# Replacements in a minibinder against a DUF4178 protein

The target is a DUF4178 domain-containing protein from Bacillota.

Target sequence: MRFCMKFGDTNFIGVANAAKYKSFVDEDWEFDSLLQHFGDEMKQGHLLVFQMTEEGIEYSWKVDVRVGTEEIAHTCFRKAAGYIEVTENQLYLVDYDCLTMAAQFEDQNVPDQNCSDYKIDIENGYYKVEVLQYYNVDKNEYVGASETDLLLHFIKVPAIEPIAERVFWCTY

The binder is a 63-residue minibinder, starting from: MSLRDLRSRWYVDEDGDRYFISVIPDDTPADNPTVRVILQRKGQGYSYLGEMTLDEFREEYLR

The predicted pose of the binder on its target:
């Protein structure tokens, strides 16, 4: 599956289990509390969040999603790994606008209307997610692949390991 | 109000419309950067309002 994430603030992006993710934080949340909340939900396998840029620079991201047991041994700019639970046979890609709107307002959830187009059809279960970024945003060049900015590779596992406790690549 | 603080939340006007700010890439802003303003009216998706200076945004929307 391939997505083009455009519109809104894509400084942070993520993948969410919409049914499990508890989105509301506070009407007056502070940024550090928001980052802590993301980490807490990532630990539970409800969400994975990645910082794509340092200063709120917006890009259109080409995101490739693969589900399978094949290892991907590709040269890339950077990579990370986390775990997520899938329920309702779906996940959603989300951006910072979606995450902050849902964090600030009790009547908002993920996905928002914009991110509702980024539905990942995926079988229920637990997954290790390998994340490979090919686009070096610091140098405006690709490393390895050149058709995709970010690859999310989902590998079904018996249980999650809560090793991802903070937003990936976070400089805050 | 710093740029980080502006990006920390959605702003709500008296009609209940919600505004979010994104800094235009490159040329790290000084005191009055150009920002991209995004609007969500309740129950609707995002609308791109355009680009303006931070001071213009504050005057138009944060009174």
């Amino acid at each position: 599956m391939r997505f083009c994430m455009k519109f809104g603030d894509t400084n942070f992006i993520g993948v969410a289990n919409a049914a499990k993710y508890k989105s509301f934080v506070d009407e007056d949340w502070e940024f550090d509390s928001l980052l802590q909340h993301f980490g807490d939900e990532m630990k539970q396998g409800h969400l994975l969040v990645f910082q794509m840029t340092e200063e709120g620079i917006e890009y259109s991201w080409k995101v490739d999603v693969r589900v399978g047991t094949e290892e991907i041994a590709h040269t890339c700019f950077r990579k990370a790994a986390g775990y997520i639970e899938v329920t309702e046979n779906q996940l959603y890609l989300v951006d910072y606008d979606c995450l902050t709107m849902a964090a600030q307002f009790e009547d908002q959830n993920v996905p928002d209307q914009n991110c509702s187009d980024y539905k990942i059809d995926i079988e229920n279960g637990y997954y290790k997610v390998e994340v490979l970024q090919y686009y070096n945003v610091d140098k405006n060049e690709y490393v390895g692949a050149s058709e995709t900015d970010l690859l999310l590779h989902f590998i079904k596992v018996p249980a999650i390991e809560p090793i991802a406790e903070r937003v990936f690549w976070c400089t805050y | 109000m710093s740029l980080r603080d502006l990006r920390s939340r959605w702003y709500v006007d008296e009609d209940g419309d919600r505004y979010f700010i994104s800094v235009i890439p490159d040329d790290t802003p000084a005191d009055n950067p150009t920002v991209r303003v995004i609007l969500q009216r309740k129950g609707q998706g995002y609308s791109y309002l355009g680009e303006m200076t931070l001071d213009e945004f504050r005057e138009e929307y944060l009174r």

The site on the target mixes acidic residues, including Asp9, Glu58, Asp95, Asp97, Asp107 and Asp112, with hydrophobic surfaces from Trp29, Phe31, Tyr96, Met101 and Phe105. The binder meets it with its first helix, several strands and adjoining loops. Nothing here is measured in a lab: structures and outcomes alike are computational predictions.

## F20P and Y46R

Binder Phe20, on strand 2, rests against target Asp9, Tyr96 and Asp97. The binder's loop residue Tyr46 hydrogen-bonds to target Asp112 and the Asp97 backbone.

Predicted affinity is about unchanged, so the starting design stays. Arg46 forms salt bridges with target Asp95, Asp97 and Asp112, while Pro20 only grazes the site. A gain and a loss may cancel.

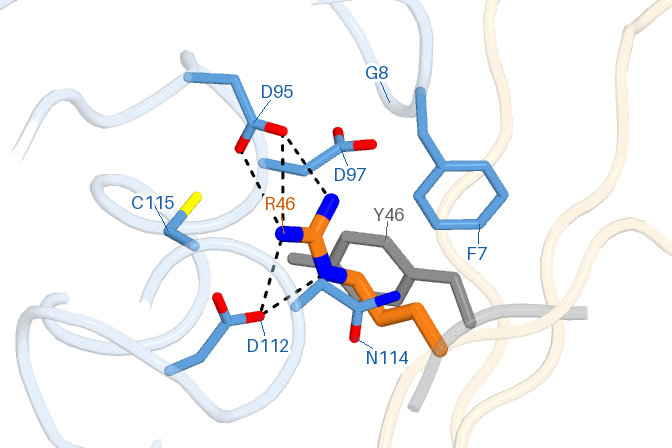
Y46R near target Asp95, Asp97 and Asp112, with the old side chain gray, the new one orange and target residues blue. In every panel, a dashed line is a polar contact in that particular model; the text goes by what most predictions agree on, which may be fewer bonds.

## R7L and R18A

Binder Arg7, on helix 1, pairs with target Asp9, and binder Arg18, on strand 2, with target Asp107.

The design underperforms in silico and cannot be placed reliably on the target. Removing both salt bridges is a plausible cause, though their shares are unknown.

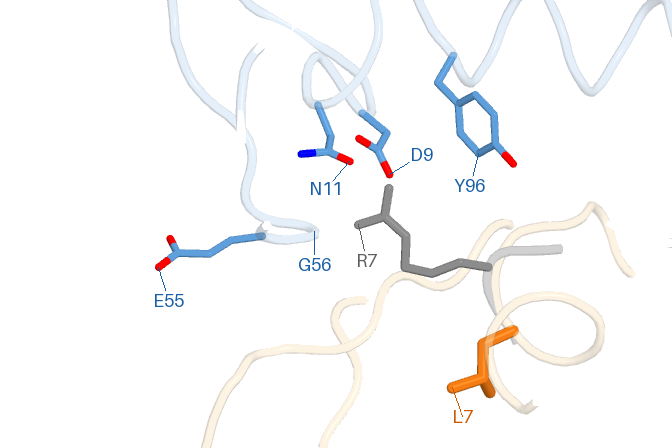
R7L beside target Asp9, Asn11 and Gly56.

## F20K and S22N

Binder Phe20 holds an uncharged ring against target Asp9 and Asp97. Along the same strand, Ser22 hydrogen-bonds to target Glu58.

Predicted affinity is much higher, and this becomes the best design so far. Lys20 makes salt bridges to both aspartates, Asn22 touches target Asp9, and binder Ser8 gains a hydrogen bond to target Tyr96. A positive charge between the carboxylates probably suits this spot, although Asn22 may contribute.

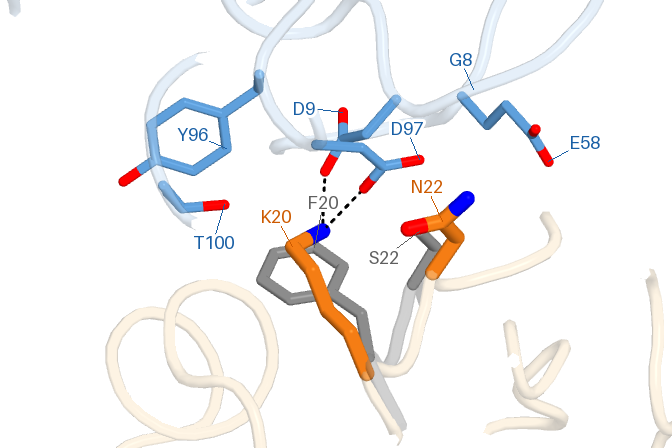
F20K and S22N with target Asp9, Glu58 and Asp97.

## K20Y and Q40L

Binder Lys20 links target Asp9 and Asp97. On binder strand 3, Gln40 contacts target Met101 and hydrogen-bonds to Gln108.

The pair is expected to reduce affinity sharply. No dependable complex emerges, but tyrosine lacks the lysine's charge and leucine the glutamine's amide, so lost polar contacts are a likely explanation.

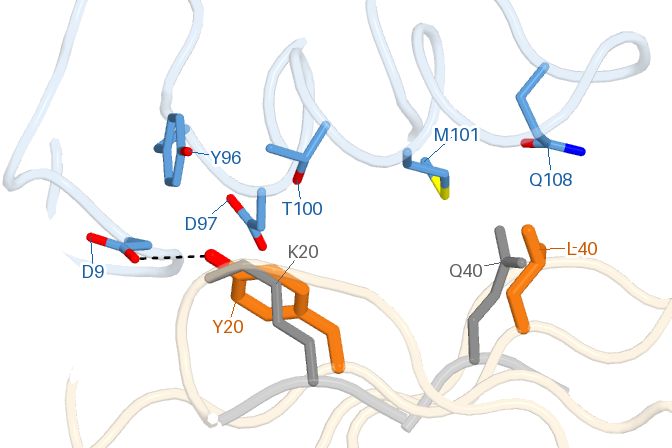
K20Y and Q40L among target Asp9, Asp97, Met101 and Gln108.

## W10Y and R18I

The binder's loop residue Trp10 lies across target Asp97, Thr100, Met101 and Phe105, hydrogen-bonding to Thr100. Binder Arg18 also leans on Met101 and Phe105.

In silico, the design underperforms badly, and its placement is uncertain. Smaller side chains may leave this shared patch poorly covered, and isoleucine cannot pair with target Asp107.

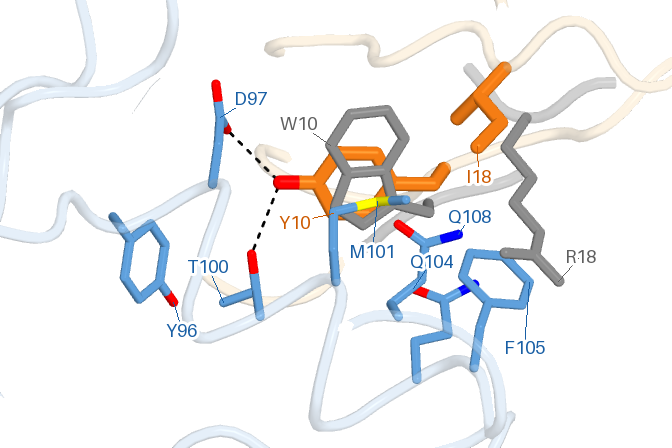
W10Y and R18I around target Thr100, Met101 and Phe105.

## R7Y and S8T

On binder helix 1, Arg7 engages target Asp9, Asn11 and Gly56, while Ser8 touches target Trp29 and hydrogen-bonds to Tyr96.

Predicted affinity is far lower. Tyr7 finds no stable partner, and Thr8 stays against Tyr96 without the hydrogen bond. The helix seems to depend on one or both of these polar anchors.

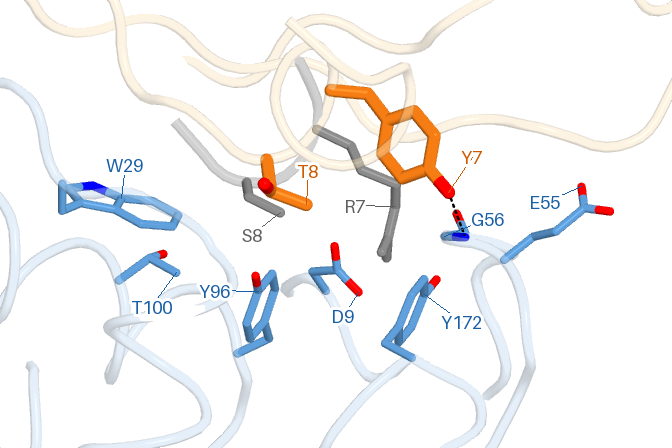
R7Y and S8T facing target Asp9, Trp29 and Tyr96.

## W10S and S47A

Binder Trp10 covers the target surface around Met101, whereas Ser47, on binder strand 4, has no lasting contact.

These replacements are expected to hurt greatly. The binding geometry is unresolved, but losing the broad indole ring is the likelier cause, since serine offers little packing surface.

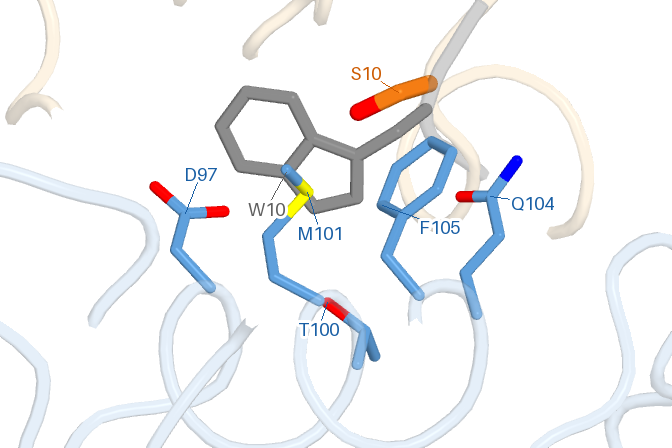
W10S opposite target Thr100, Met101 and Phe105.

## K20R and R58V

Binder Lys20 pairs with target Asp9 and Asp97. Arg58, on binder helix 2, does not steadily engage the target.

The design underperforms in silico. Arg20 keeps both salt bridges, but binder Ser8 loses its packing against target Tyr96. The bulkier guanidinium may fit less well, or Val58 may weaken its helix.

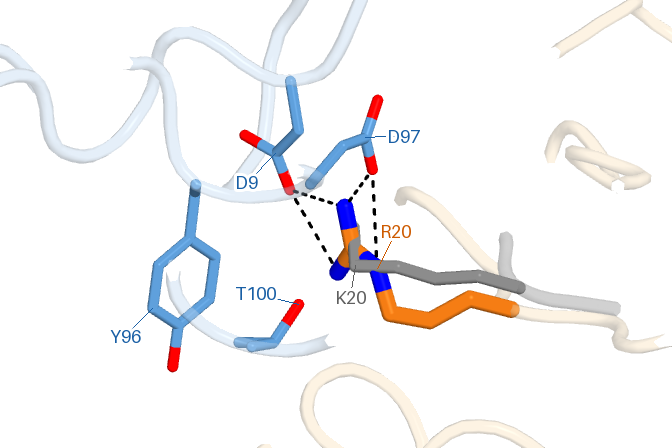
K20R with target Asp9, Tyr96 and Asp97.

## K20Y, K42S and Y46R

Binder Lys20 bridges target Asp9 and Asp97. In a binder loop, Lys42 has no regular partner, and Tyr46 hydrogen-bonds to target Asp112.

A large drop in affinity is predicted. Arg46 again pairs with target Asp95, Asp97 and Asp112, while Tyr20 hydrogen-bonds to Asp9. Losing the charge at position 20 probably outweighs anything the loop gains.

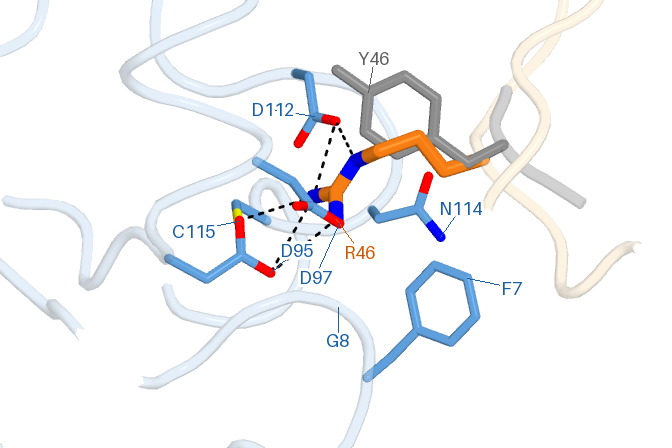
Y46R amid target Asp95, Asp97, Asp112 and Asn114.

## S8L, Q40S and Q44R

Binder Ser8 sits against target Trp29 and Tyr96, and binder Gln40 against target Met101. The binder's loop residue Gln44 brushes target Gln113.

Predicted affinity is lower. Leu8 reaches target Phe31, Ser40 scarcely meets Met101, and Arg44 goes unpaired. Binder Arg4 loses Phe31 and binder Arg9 its salt bridge to target Asp28, suggesting that leucine displaces its neighbors.

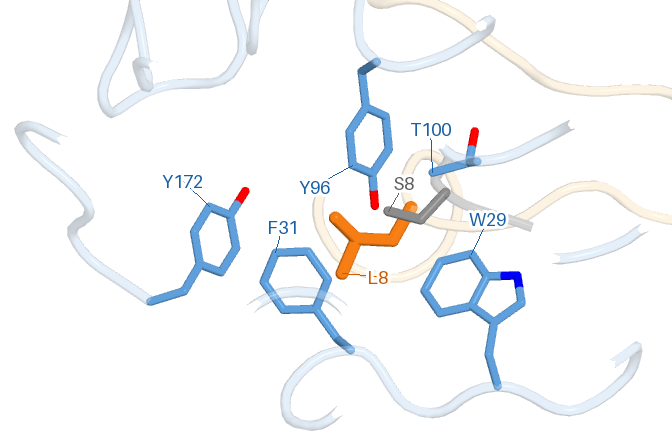
S8L near target Trp29, Phe31 and Tyr96.

## I38S and G45N

Binder Ile38, on strand 3, skims target Phe7 and Asp97. The loop backbone of binder Gly45 hydrogen-bonds to target Gln113.

The combination is expected to hurt, even though Ser38 hydrogen-bonds to Asp97 and Asn45 to Gln113. The contacts do not explain this result.

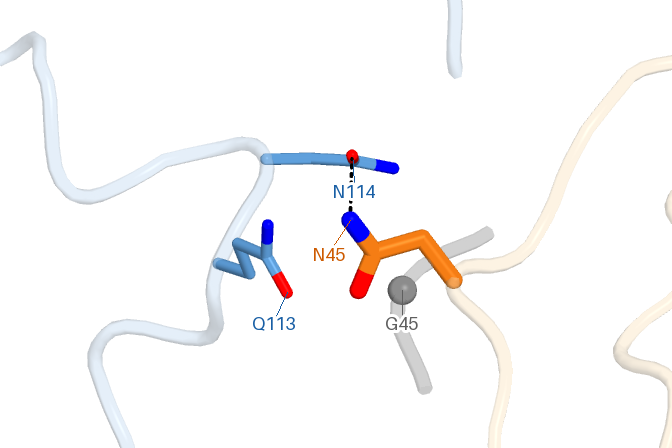
G45N beside target Gln113 and Asn114.

## Q44V, Y46F and S47N

Binder Tyr46 contacts target Phe7, Asp97 and Met101 and hydrogen-bonds to Asp112. Its binder neighbors Gln44 and Ser47 make little or no contact.

This design underperforms the best design so far in silico. Phe46 settles against target Gly8 instead, and binder Gly45 loses its bond to target Gln113. Val44 and Asn47 find no partners. The missing hydroxyl may have held the loop in place.

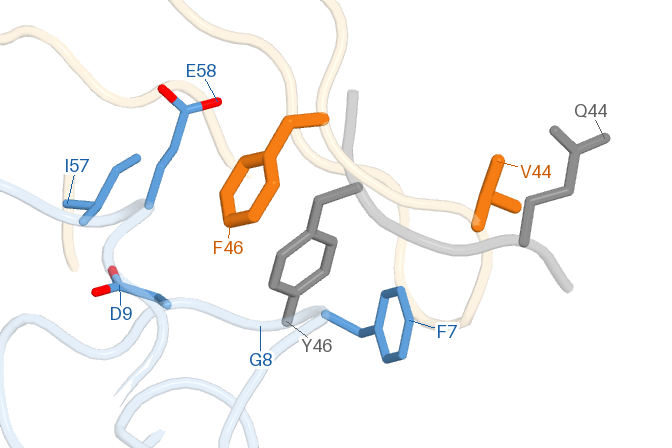
Y46F and Q44V near target Phe7, Gly8 and Asp9, with the old binder superimposed on the new pose.

## T28L, K42S and Y46R

The binder's loop residues Thr28 and Lys42 make no consistent contact, while Tyr46 offers target Asp112 a neutral hydrogen bond.

The design outperforms the best design so far in silico, and all three replacements carry forward. Arg46 forms salt bridges with target Asp95, Asp97 and Asp112, plus a backbone hydrogen bond to Asn114. Leu28 and Ser42 stay unengaged, so charge matching is the likeliest benefit. Earlier designs with Arg46 carry proline or tyrosine at position 20, which may mask it.

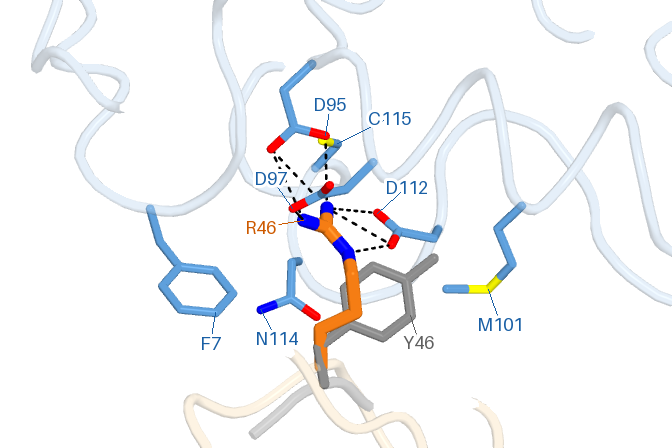
Y46R with target Asp95, Asp97, Met101 and Asp112.

## R4W and W10Y

Binder Arg4, on helix 1, lies against target Phe31 and Tyr172. Binder Trp10 spans target Asp97, Thr100, Met101 and Phe105.

Predicted affinity is much lower. Trp4 hardly reaches Tyr172, and Tyr10 keeps Met101 and Phe105 but loses Asp97 and Thr100. Tyrosine apparently supplies only part of the indole's fit, though either replacement could matter.

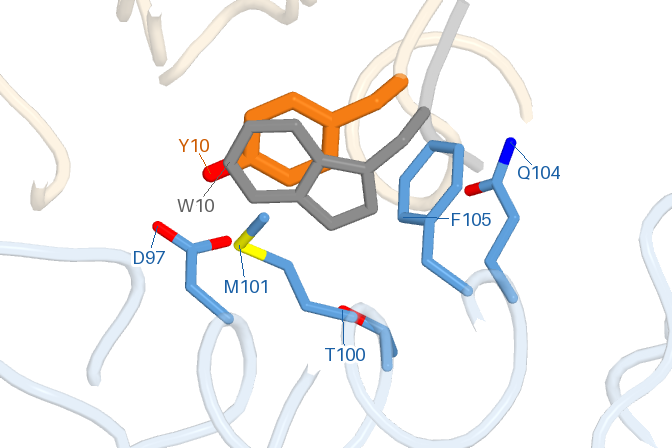
W10Y against target Asp97, Thr100, Met101 and Phe105.

## K20P, N22R and V35L

Binder Lys20 pairs with target Asp9 and Asp97, and binder Asn22 also touches Asp9. Val35, on binder strand 3, lacks a stable contact.

The set is expected to hurt severely, and no trustworthy arrangement is found. Proline removes both a charge and a backbone NH, so it may disturb the strand as well as the salt bridges.

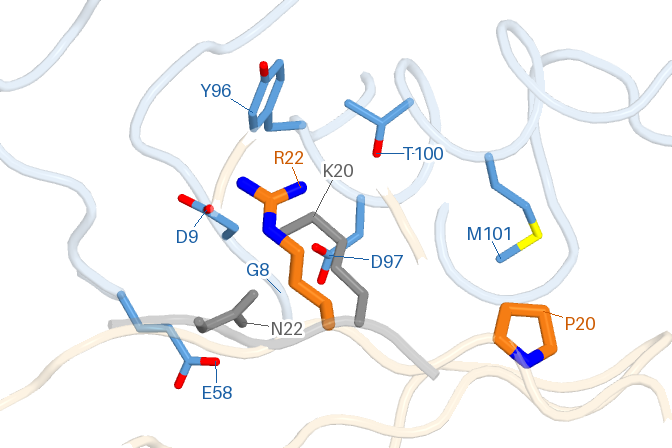
K20P and N22R near target Asp9, Glu58 and Asp97, with the variant superimposed on the earlier design's pose.

## R7V, R18Y and V23S

Binder Arg7 and Arg18 pair with target Asp9 and Asp107, respectively. Val23, on binder strand 2, grazes target Gly56 and Ile57.

The design underperforms by a wide margin in silico. Val7 disengages, Tyr18 lies on target Met101 and Phe105, and Ser23 hydrogen-bonds to Asp9. These neutral contacts seem poor substitutes for the salt bridges.

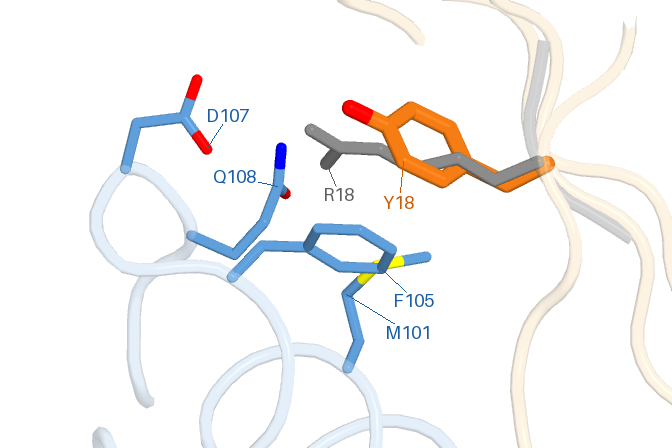
R18Y beside target Met101, Phe105 and Asp107.

## K20N, R36N and R46E

Binder Lys20 and Arg46 meet the target's aspartates, while Arg36, on binder strand 3, pairs with target Glu58.

Predicted affinity falls steeply. Asn20 keeps only a hydrogen bond to target Asp97, Asn36 loses contact, and Glu46 sits close to target Asp95, Asp97 and Asp112. Repulsion between like charges probably compounds the lost attraction.

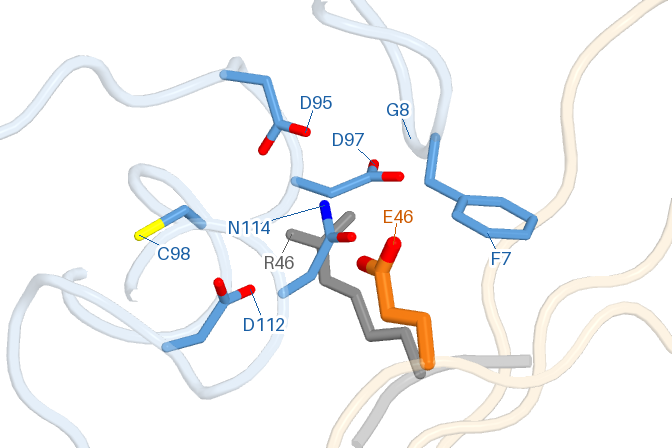
R46E among target Asp95, Asp97 and Asp112.

## R7N, R18M and N22H

Binder Arg7 pairs with target Asp9 and hydrogen-bonds to Asn11 and Tyr172. Binder Arg18 pairs with target Asp107, and binder Asn22 touches Asp9.

Together the replacements are expected to reduce affinity greatly. The modelled complex is too uncertain to read, but the loss of both arginines is again a reasonable suspect.

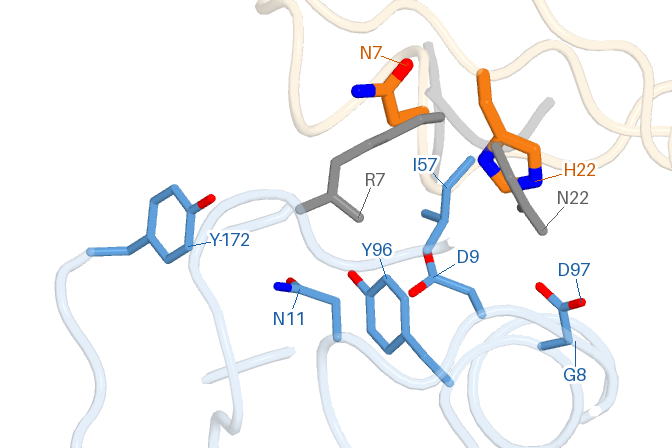
R7N and N22H around target Asp9, Asn11 and Tyr172.

## S8A and K20F

Binder Ser8 hydrogen-bonds to target Tyr96, and binder Lys20 joins target Asp9 and Asp97.

Predicted affinity is far lower. Ala8 only brushes target Trp29, and Phe20 rests on Tyr96 with no salt bridges. This fits a need for charge at position 20, although the serine hydroxyl disappears too.

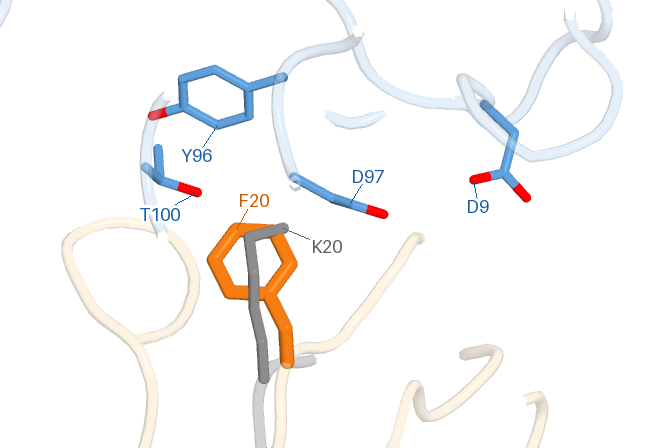
K20F with target Asp9, Tyr96 and Asp97.

## The final design and what the target wants

The best design overall carries F20K, S22N, T28L, K42S and Y46R. It far outperforms the start in silico, and its interface is confidently predicted.

Final sequence: MSLRDLRSRWYVDEDGDRYKINVIPDDLPADNPTVRVILQRSGQGRSYLGEMTLDEFREEYLR

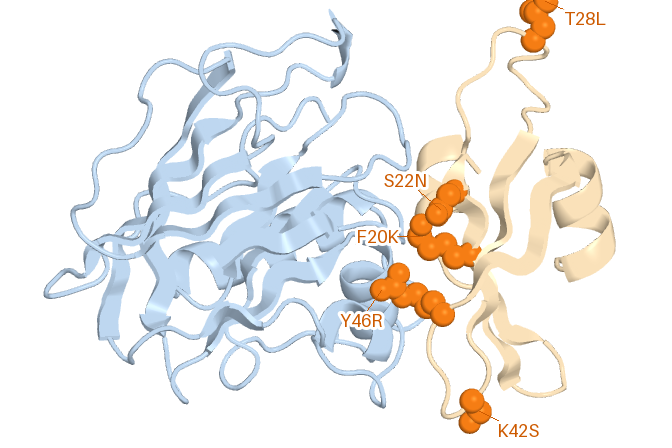
The final complex, with the target pale blue, the binder pale orange and side chains that differ from the start as orange spheres.

The predictions favor positive side chains placed against the target's acids: binder Lys20 between target Asp9 and Asp97, and binder Arg46 among target Asp95, Asp97 and Asp112. They also favor keeping binder Arg7, Arg18 and Arg36, which pair with target Asp9, Asp107 and Glu58, respectively. Binder position 10 appears to need tryptophan to cover target Met101 and Phe105 while hydrogen-bonding to Thr100, and position 8 suits a small serine beside target Tyr96.

They disfavor neutral residues in place of those charges, an acid at binder position 46, smaller side chains at 10 and bulkier ones at 8. Even the design with arginine at 20 underperforms in silico, so shape may matter alongside charge. Because every design combines replacements, these preferences for single positions remain inferences.